The target is the YdhG-like domain-containing protein, and the binder is an 88-residue minibinder.

Target sequence: METNSDKKHVWDKVNQWEEELLFLKAIIDKTELVETIKWGGPIYVYNKKNVIGIGGFKNYFAIWFINGVFLKDEKKRLINAQEDKTKSMRQWRFTSKEEVNEKEVLEYILEAIENEKEGKVIKPSKKETIVSELLEKEMLQNPALKDAFEKFTPYKQYEFLEYIESAKQEKTKLARIEKVIPMILGNIGLNDKYR

Starting binder sequence: SMSDEELIELLLSAAVEGKIRFAYGLPPFFLVPRIYFSDFEEIIKAMEEFLEDMKDYLSDEFLEEFEEFFEAVKNRDIEKIIEFLEKA

Here is the predicted structure of the unmutated complex.
Amino acid sequence: METNSDKKHVWDKVNQWEEELLFLKAIIDKTELVETIKWGGPIYVYNKKNVIGIGGFKNYFAIWFINGVFLKDEKKRLINAQEDKTKSMRQWRFTSKEEVNEKEVLEYILEAIENEKEGKVIKPSKKETIVSELLEKEMLQNPALKDAFEKFTPYKQYEFLEYIESAKQEKTKLARIEKVIPMILGNIGLNDKYR
Amino acid sequence: SMSDEELIELLLSAAVEGKIRFAYGLPPFFLVPRIYFSDFEEIIKAMEEFLEDMKDYLSDEFLEEFEEFFEAVKNRDIEKIIEFLEKA
């Protein structure tokens, strides 16, 4: 009975590509990218910028290029499986070690590094700033509320503002403000129960 | 009631098989092959780190769905989690 061996085998689905991923790592290691552990796995970084990641799925293993949109990709190796989900990320999928052309992979990685050195970025989309004069008035009168609100991420701040200002009537906006004040003071985002 | 180990296996299996509806073929789930999550809090930490690092590179639609899923995972809301797994 090998219970410790059995625990390792529980993760066999996620480790089936270990040899192939080590092969990709060996290619990446020929570059100036630095391996860091993020999001549960290896991410390869240039000057604190995430450049690529590698990983495996049931039926393939892949390289993700965080800013893959800037790669020339003349041979069309890269895909974007859900174009509405990412602004810049692209992936290159493989189903065997033999599909990995080391020269091509290295060329893509070196181009990705050069794109980072050149400062190519997709600028973050600016959500239209929502201004709530009623909430700003409350925060002027209550610095603790202001401090608590400013501790939220920009996205969670936006959710509060949209909730308040999507109302058409001032009375409704005030009622929504009264509802969210204790949430803000308690560091509870508007949708945290669903997250 | 599902144990933490069973929940971890469910989440990792779904990620590897591309069954997480909003994230099919996207980076949050290529975390899995290189680091073994030893407990539930490591999954939560990885999801938080991903959101913080990548929010400017992802659409608002993805971020909203990711945050809904993340909250379900944090709360061990099995029924809600399963709702995200059926159409990857």

Which way each change moved binding was predicted by computation, as were all the structures, and none of it was checked by measurement.

The first variant carried three replacements in the binder, F22E, D56L and K74Y, and it ranked lower than the starting design, which stayed the incumbent. F22 sits in the loop after helix 1, where it only grazed the target's Q82 and K85; E22 packed against K85 and formed a salt bridge with it. At the end of helix 3, L56 kept D56's contact with the target's P124 and added V121. Position 74, on helix 4, had no lasting contact either way. The local gains therefore don't explain the result, but the binder also shifted in its modelled pose, and V16 lost its packing on the target's V14 and its backbone hydrogen bond with K58.

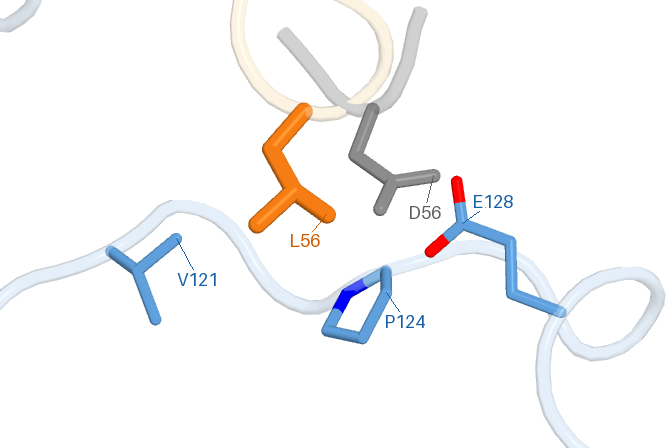
Close-up of D56L, with the old side chain in gray, the new one in orange and the target's V121, P124 and E128 in blue. Each close-up shows one of several predicted models, with close polar atoms joined by dashes; only those that persist from model to model count as bonds in the text.

Next came V16F on helix 1 with Y24E in the following loop. This variant ranked higher and became the incumbent, so both replacements were carried forward. V16 had packed on the target's V14, whereas F16 packed on G56, F57 and K58 and kept the backbone hydrogen bond with K58. The larger aromatic ring probably covered more of this surface. Y24 had made a backbone hydrogen bond to the target's Q82, and E24 merely brushed that residue, so the contacts give no clear reason to credit Y24E, though the two were never separated.

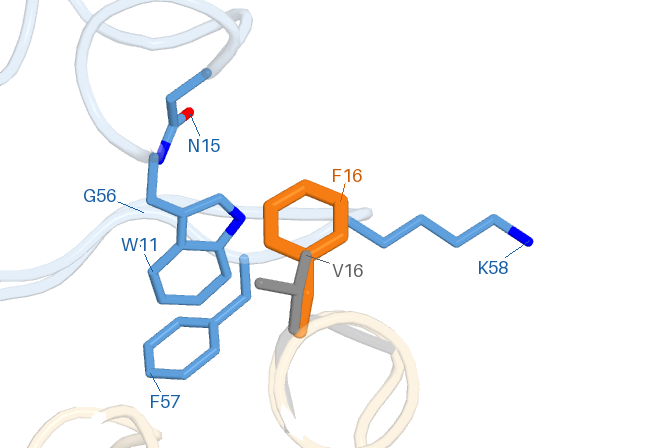
Close-up of V16F, with the old binder laid onto the new pose and the target's W11, N15, G56, F57 and K58 drawn.

F22P and F37M, both in loops of the binder, were then tried together, and the pair came out behind in the prediction; the incumbent stood. The backbone of F22 had hydrogen-bonded to the target's K85, and P22 lost that bond, keeping only a light touch on Q82. M37 still packed on the target's G40, as F37 had. Proline's restricted backbone may have suited the first loop poorly, although F16 also lost its packing on G56, and E24 gained a salt bridge with the target's R93 that did not make up the difference.

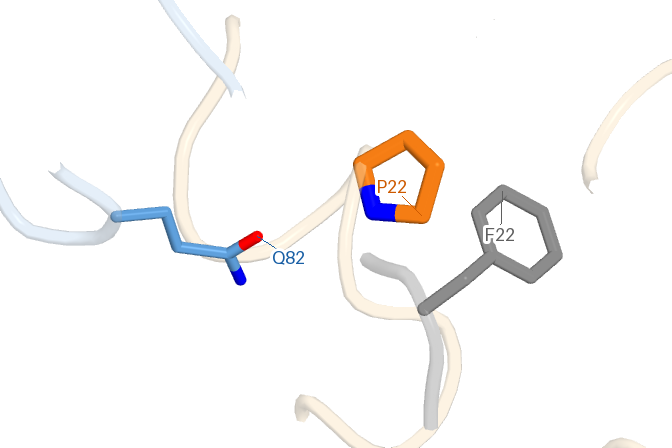
Close-up of F22P, with the old binder laid onto the new pose and the target's Q82 drawn.

The following variant made two acid-for-acid replacements, E17D on helix 1 and D60E on helix 4. It was predicted to boost binding, and both were kept in the new incumbent. E17 had only grazed the target's K58, while D17 formed a salt bridge with K13. D60 had touched S125 and K127 lightly; E60 packed on K127 and Y155 and formed a salt bridge with K127. The negative charge was there all along, so the likely benefit was side-chain length that let each acid meet a lysine. Which of the two mattered more is unknown.

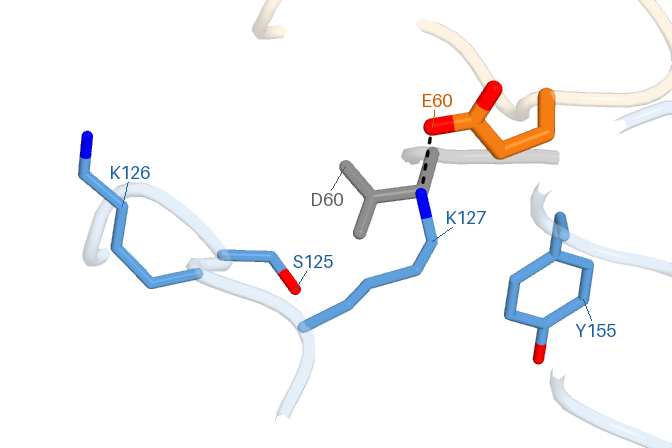
Close-up of D60E, with the target's S125, K126, K127 and Y155 drawn.

With F37E and F62L, the prediction was essentially unchanged, and the incumbent was retained. F37 had packed on the target's W11, which E37 hardly reached. On helix 4, L62 packed on K85 just as F62 had, presumably because the aliphatic part of a lysine accepts either greasy side chain. Some packing by P28, M54 and L58 was lost as well, without a visible penalty.

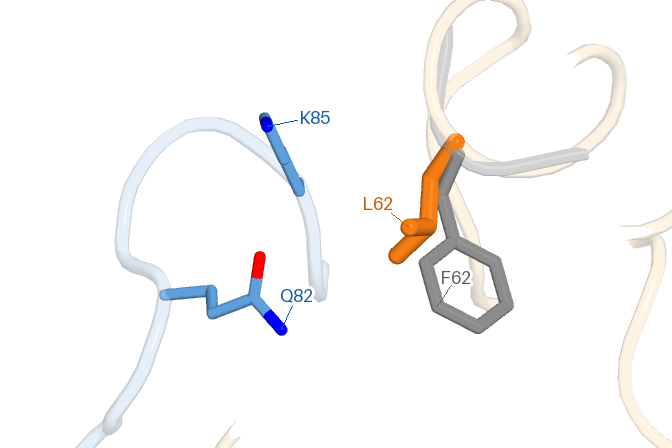
Close-up of F62L, with the old binder laid onto the new pose and the target's Q82 and K85 drawn.

L12F on helix 1 and R21I in the loop after it made up the next variant, which was expected to be a weaker binder than the incumbent and was not adopted. Both L12 and F12 packed on the target's W11. R21 had no lasting partner, and I21 only skimmed Q82 and K85. The losses were nearby: F16 no longer packed on V14 and W17, and D17 lost its salt bridge with K13. The bulkier ring at position 12 may have disturbed these neighbors, though R21I could have contributed.

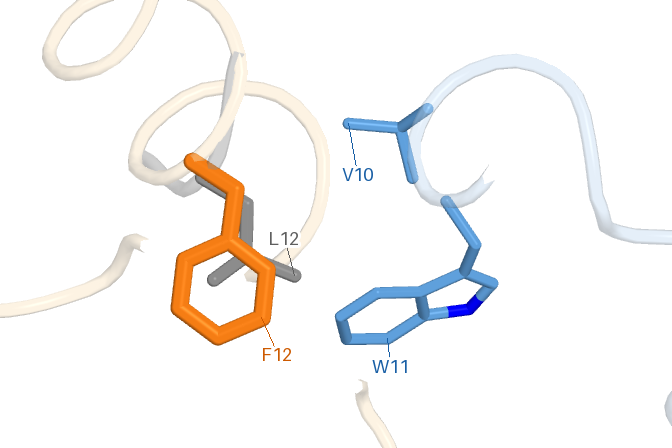
Close-up of L12F, with the old binder laid onto the new pose and the target's V10 and W11 drawn.

F22K and A23R put two positive charges side by side in that same loop, and the variant ranked far lower, leaving the incumbent in place. Before the change, F22 lightly touched the target's Q82 and K85, and A23 lightly touched Q82. The model gave no trustworthy placement for the variant, so its contacts cannot be compared. Repulsion between the new charges and K85 is a plausible cause.

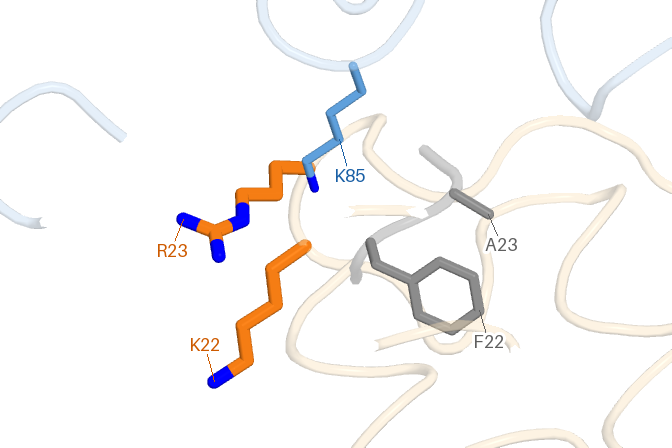
Close-up of A23R and F22K, with the variant laid onto the earlier design's pose and the target's K85 drawn.

Another variant combined F16Y on helix 1, R34I on helix 2 and E64I on helix 4. Binding was predicted to diminish greatly, and the incumbent was unchanged. F16 had packed on the target's K13, V14, Q16, W17, G56, F57 and K58. Y16 gained hydrogen bonds to Q16 and to the backbone of K13, but lost packing on V14, Q16, W17 and G56. The added polar group may fit poorly in a largely greasy site. R34 had only a glancing contact with I37, which I34 lost, and I64 newly packed on Y155. With three replacements, the blame can't be assigned.

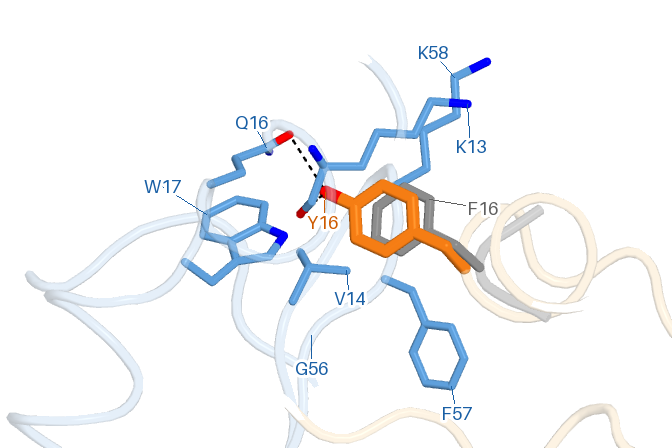
Close-up of F16Y, with the target's K13, V14, Q16, W17, G56, F57 and K58 drawn.

F37T, in the loop after helix 2, was paired with E49Y on helix 3, and the result was about level with the incumbent, which was kept. T37 still packed on the target's W11. Y49 packed on K38 and W39, which E49 had only grazed, but D53 lost its hydrogen bond to W39. That exchange may explain why the extra aromatic contact brought no net gain.

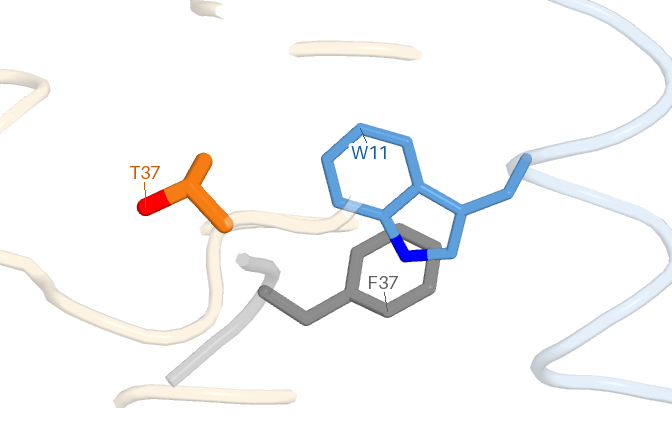
Close-up of F37T, with the old binder laid onto the new pose and the target's W11 drawn.

E9K on helix 1 and F37Y were tested next, and this variant fell far behind in the prediction, so neither was adopted. E9 had packed on the target's V10 and F37 on W11; K9 and Y37 held no lasting contact. The whole pose shifted, and L12 lost W11 while S13 lost its hydrogen bond to K13. Placing a lysine on a helix that faces the target's K7 and K13 may have been unfavorable.

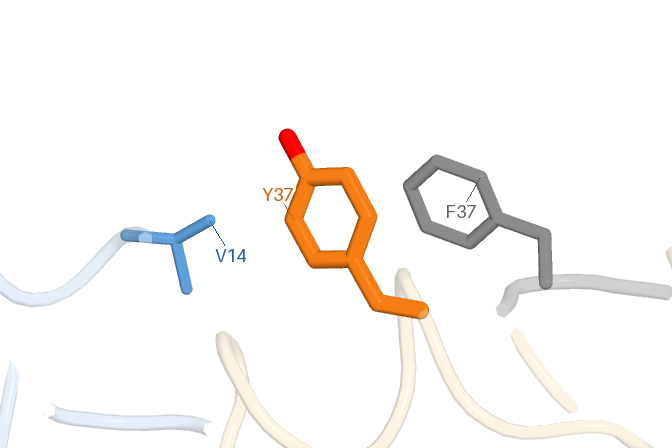
Close-up of F37Y, with the old binder laid onto the new pose and the target's V14 drawn.

P33V on helix 2, F37K in the loop and F50R on helix 3 formed the next variant. It ranked lower, and the incumbent remained. V33, like P33, made only slight contacts around the target's G40. K37 lost the packing on W11. F50 had packed on W39, and R50 left it for light touches on T36, I43 and N50. Swapping an aromatic ring for a charged chain beside a tryptophan is a likely part of the problem, but the three were not tested apart.

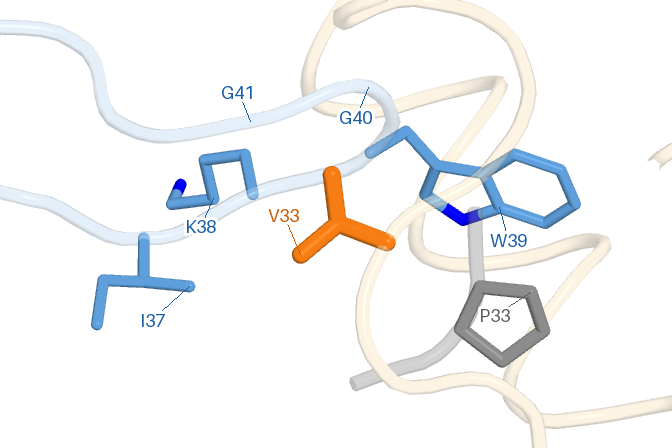
Close-up of P33V, with the old binder laid onto the new pose and the target's I37, K38, W39, G40 and G41 drawn.

F50L and D56N, both on helix 3, came next, and the variant was predicted to be a far weaker binder; the incumbent held. L50 still packed on the target's W39, and N56 kept a faint contact with K87 while losing one with I122. F16, some distance away in sequence, lost its packing on W17 and G56. These modest differences do not account for so large a drop.

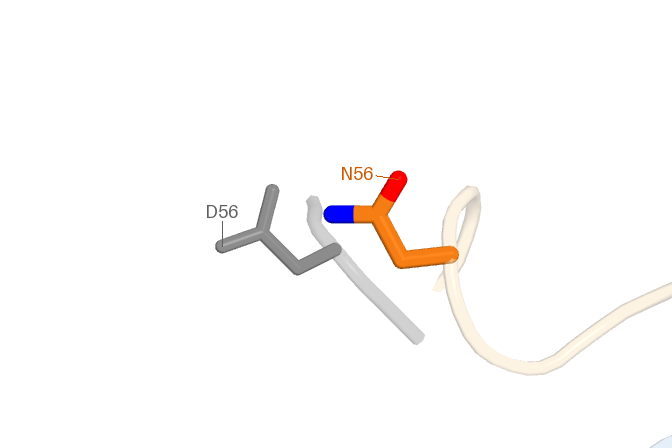
Close-up of D56N, where no target residue lies close enough to be drawn.

In the variant with F16W on helix 1 and A46M on helix 3, predicted binding diminished, and the incumbent was not replaced. W16 kept most of F16's contacts, including the backbone hydrogen bond with the target's K58, but lost K13. M46 packed on W39, as A46 had. Nearby, S13 lost its hydrogen bond to K13 and D17 its salt bridge with the same lysine. The larger indole may have crowded that corner.

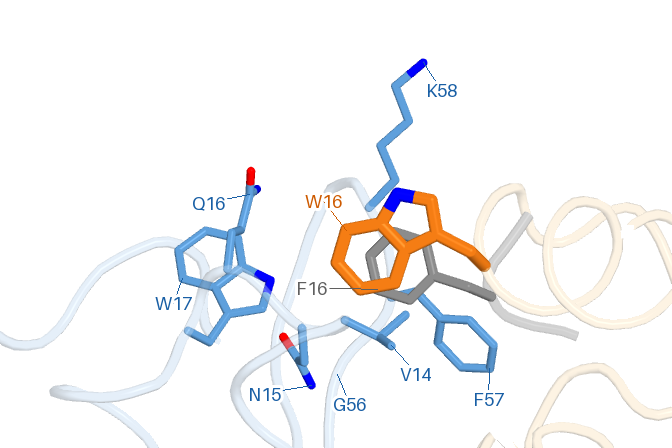
Close-up of F16W, with the target's V14, N15, Q16, W17, G56, F57 and K58 drawn.

A23Q in the loop and F29Y on helix 2 followed, and together they ranked far lower than the incumbent, which stayed. A23 had only skimmed the target's Q82, but F29 packed on W39 and I43 and shared a backbone hydrogen bond with G40. The variant's placement was too uncertain to read its contacts. A polar group added at F29's greasy contact could have hurt, but A23Q is equally open to suspicion.

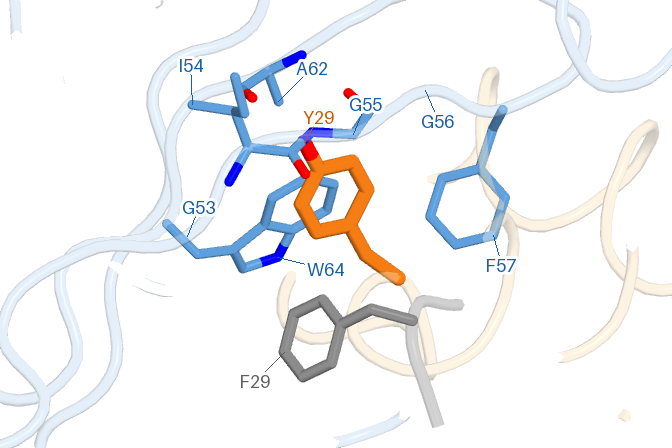
Close-up of F29Y, with the variant laid onto the earlier design's pose and the target's G53, I54, G55, G56, F57, A62 and W64 drawn.

R34M, at the end of helix 2, and Y36F, in the loop beyond it, came out far behind in the prediction, and the incumbent carried on. M34 exchanged a light touch on the target's I37 for equally light ones on W11 and G40. F36 packed on W11, which Y36 had barely met. Apart from L58 losing its packing on T86, little was given up, so the contacts leave the size of the drop unexplained.

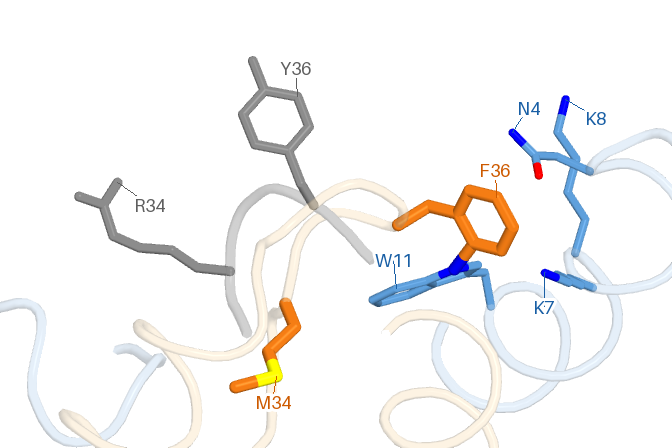
Close-up of R34M and Y36F, with the old binder laid onto the new pose and the target's N4, K7, K8 and W11 drawn.

E9A and F37L were then combined, and the variant was expected to be a much weaker binder; the incumbent was kept. A9 lost E9's packing on the target's V10, and L37 lost F37's packing on W11. The pose shifted again, costing S13 its hydrogen bond to K13 and F16 its packing on K13 and V14. Alanine is probably too short to replace glutamate's contact.

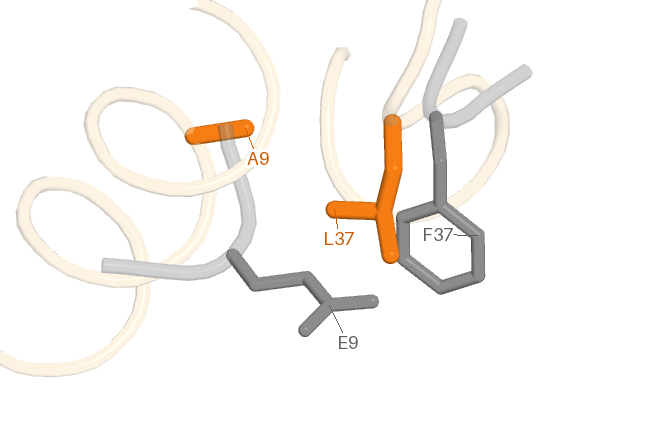
Close-up of F37L and E9A, with the old binder laid onto the new pose and no target residue close enough to be drawn.

The next variant joined L12A on helix 1, R21K in the loop after it and Y36P in the loop after helix 2. It ranked higher than the incumbent and took its place with all three replacements. A12 still packed on the target's W11, and I8 now packed there too. K21 made a backbone hydrogen bond to Q82, where R21 had no lasting contact. P36 lost Y36's faint touch on W11, while P33 gained packing on V14. The smaller side chain at position 12 may have let helix 1 settle closer to W11, but the three effects were not separated.

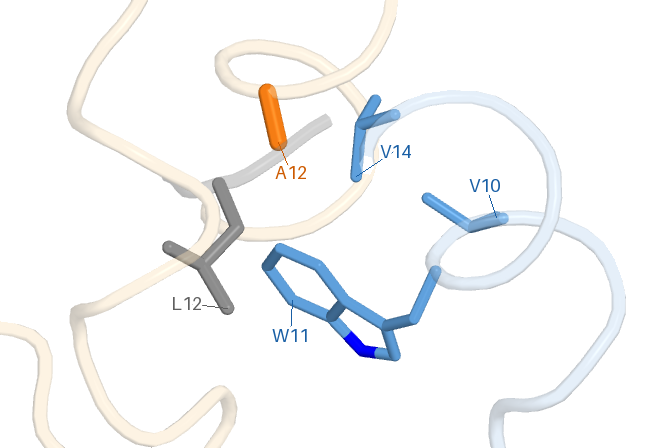
Close-up of L12A, with the target's V10, W11 and V14 drawn.

That variant was the best of the run, predicted to be a far stronger binder than the starting design. It carries V16F, Y24E, E17D, D60E, L12A, R21K and Y36P.

Final binder sequence: SMSDEELIELLASAAFDGKIKFAEGLPPFFLVPRIPFSDFEEIIKAMEEFLEDMKDYLSEEFLEEFEEFFEAVKNRDIEKIIEFLEKA

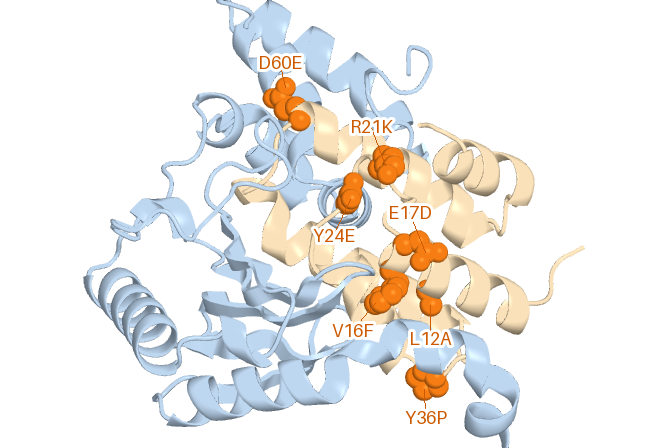
The whole final complex, with the target in pale blue, the binder in pale orange and the side chains that differ from the start as orange spheres.

The predictions favor a binder whose helix 1 offers a phenylalanine at position 16 to the target's V14, W17, G56 and F57. Valine there ranked lower, as did tyrosine and tryptophan, though every comparison included other replacements. Next to it, position 12 seems to want a small side chain against W11, and position 17 an aspartate to pair with K13. E9 is best left alone: both variants that changed it ranked far lower, and although each also changed F37, position 37 tolerated glutamate and threonine in other variants.

On helix 3, the target's W39 wants an aromatic partner at position 50 and an acid at position 53, which also pairs with K38. Neither arginine nor leucine at 50 did well, with the usual caution about companions. On helix 4, K85 accepts a greasy side chain at 62 and an acid at 65. E60 arrived with a favorable change, but its contact with K127 is absent from the final interface, so its value is less certain.

The loop from 21 to 25 works largely through backbone hydrogen bonds to Q82, K85, W64 and Q91. Glutamate, proline and lysine at 22 all ranked lower, as did arginine and glutamine at 23, so this stretch is safest with F22 and A23. Among the things to avoid are added positive charge near the target's lysines, polar groups on aromatic rings that sit in greasy contacts, and trust in a single new contact: the salt bridge from E22 to K85 came with a lower rank, because a local gain can't be counted on when the rest of the interface moves.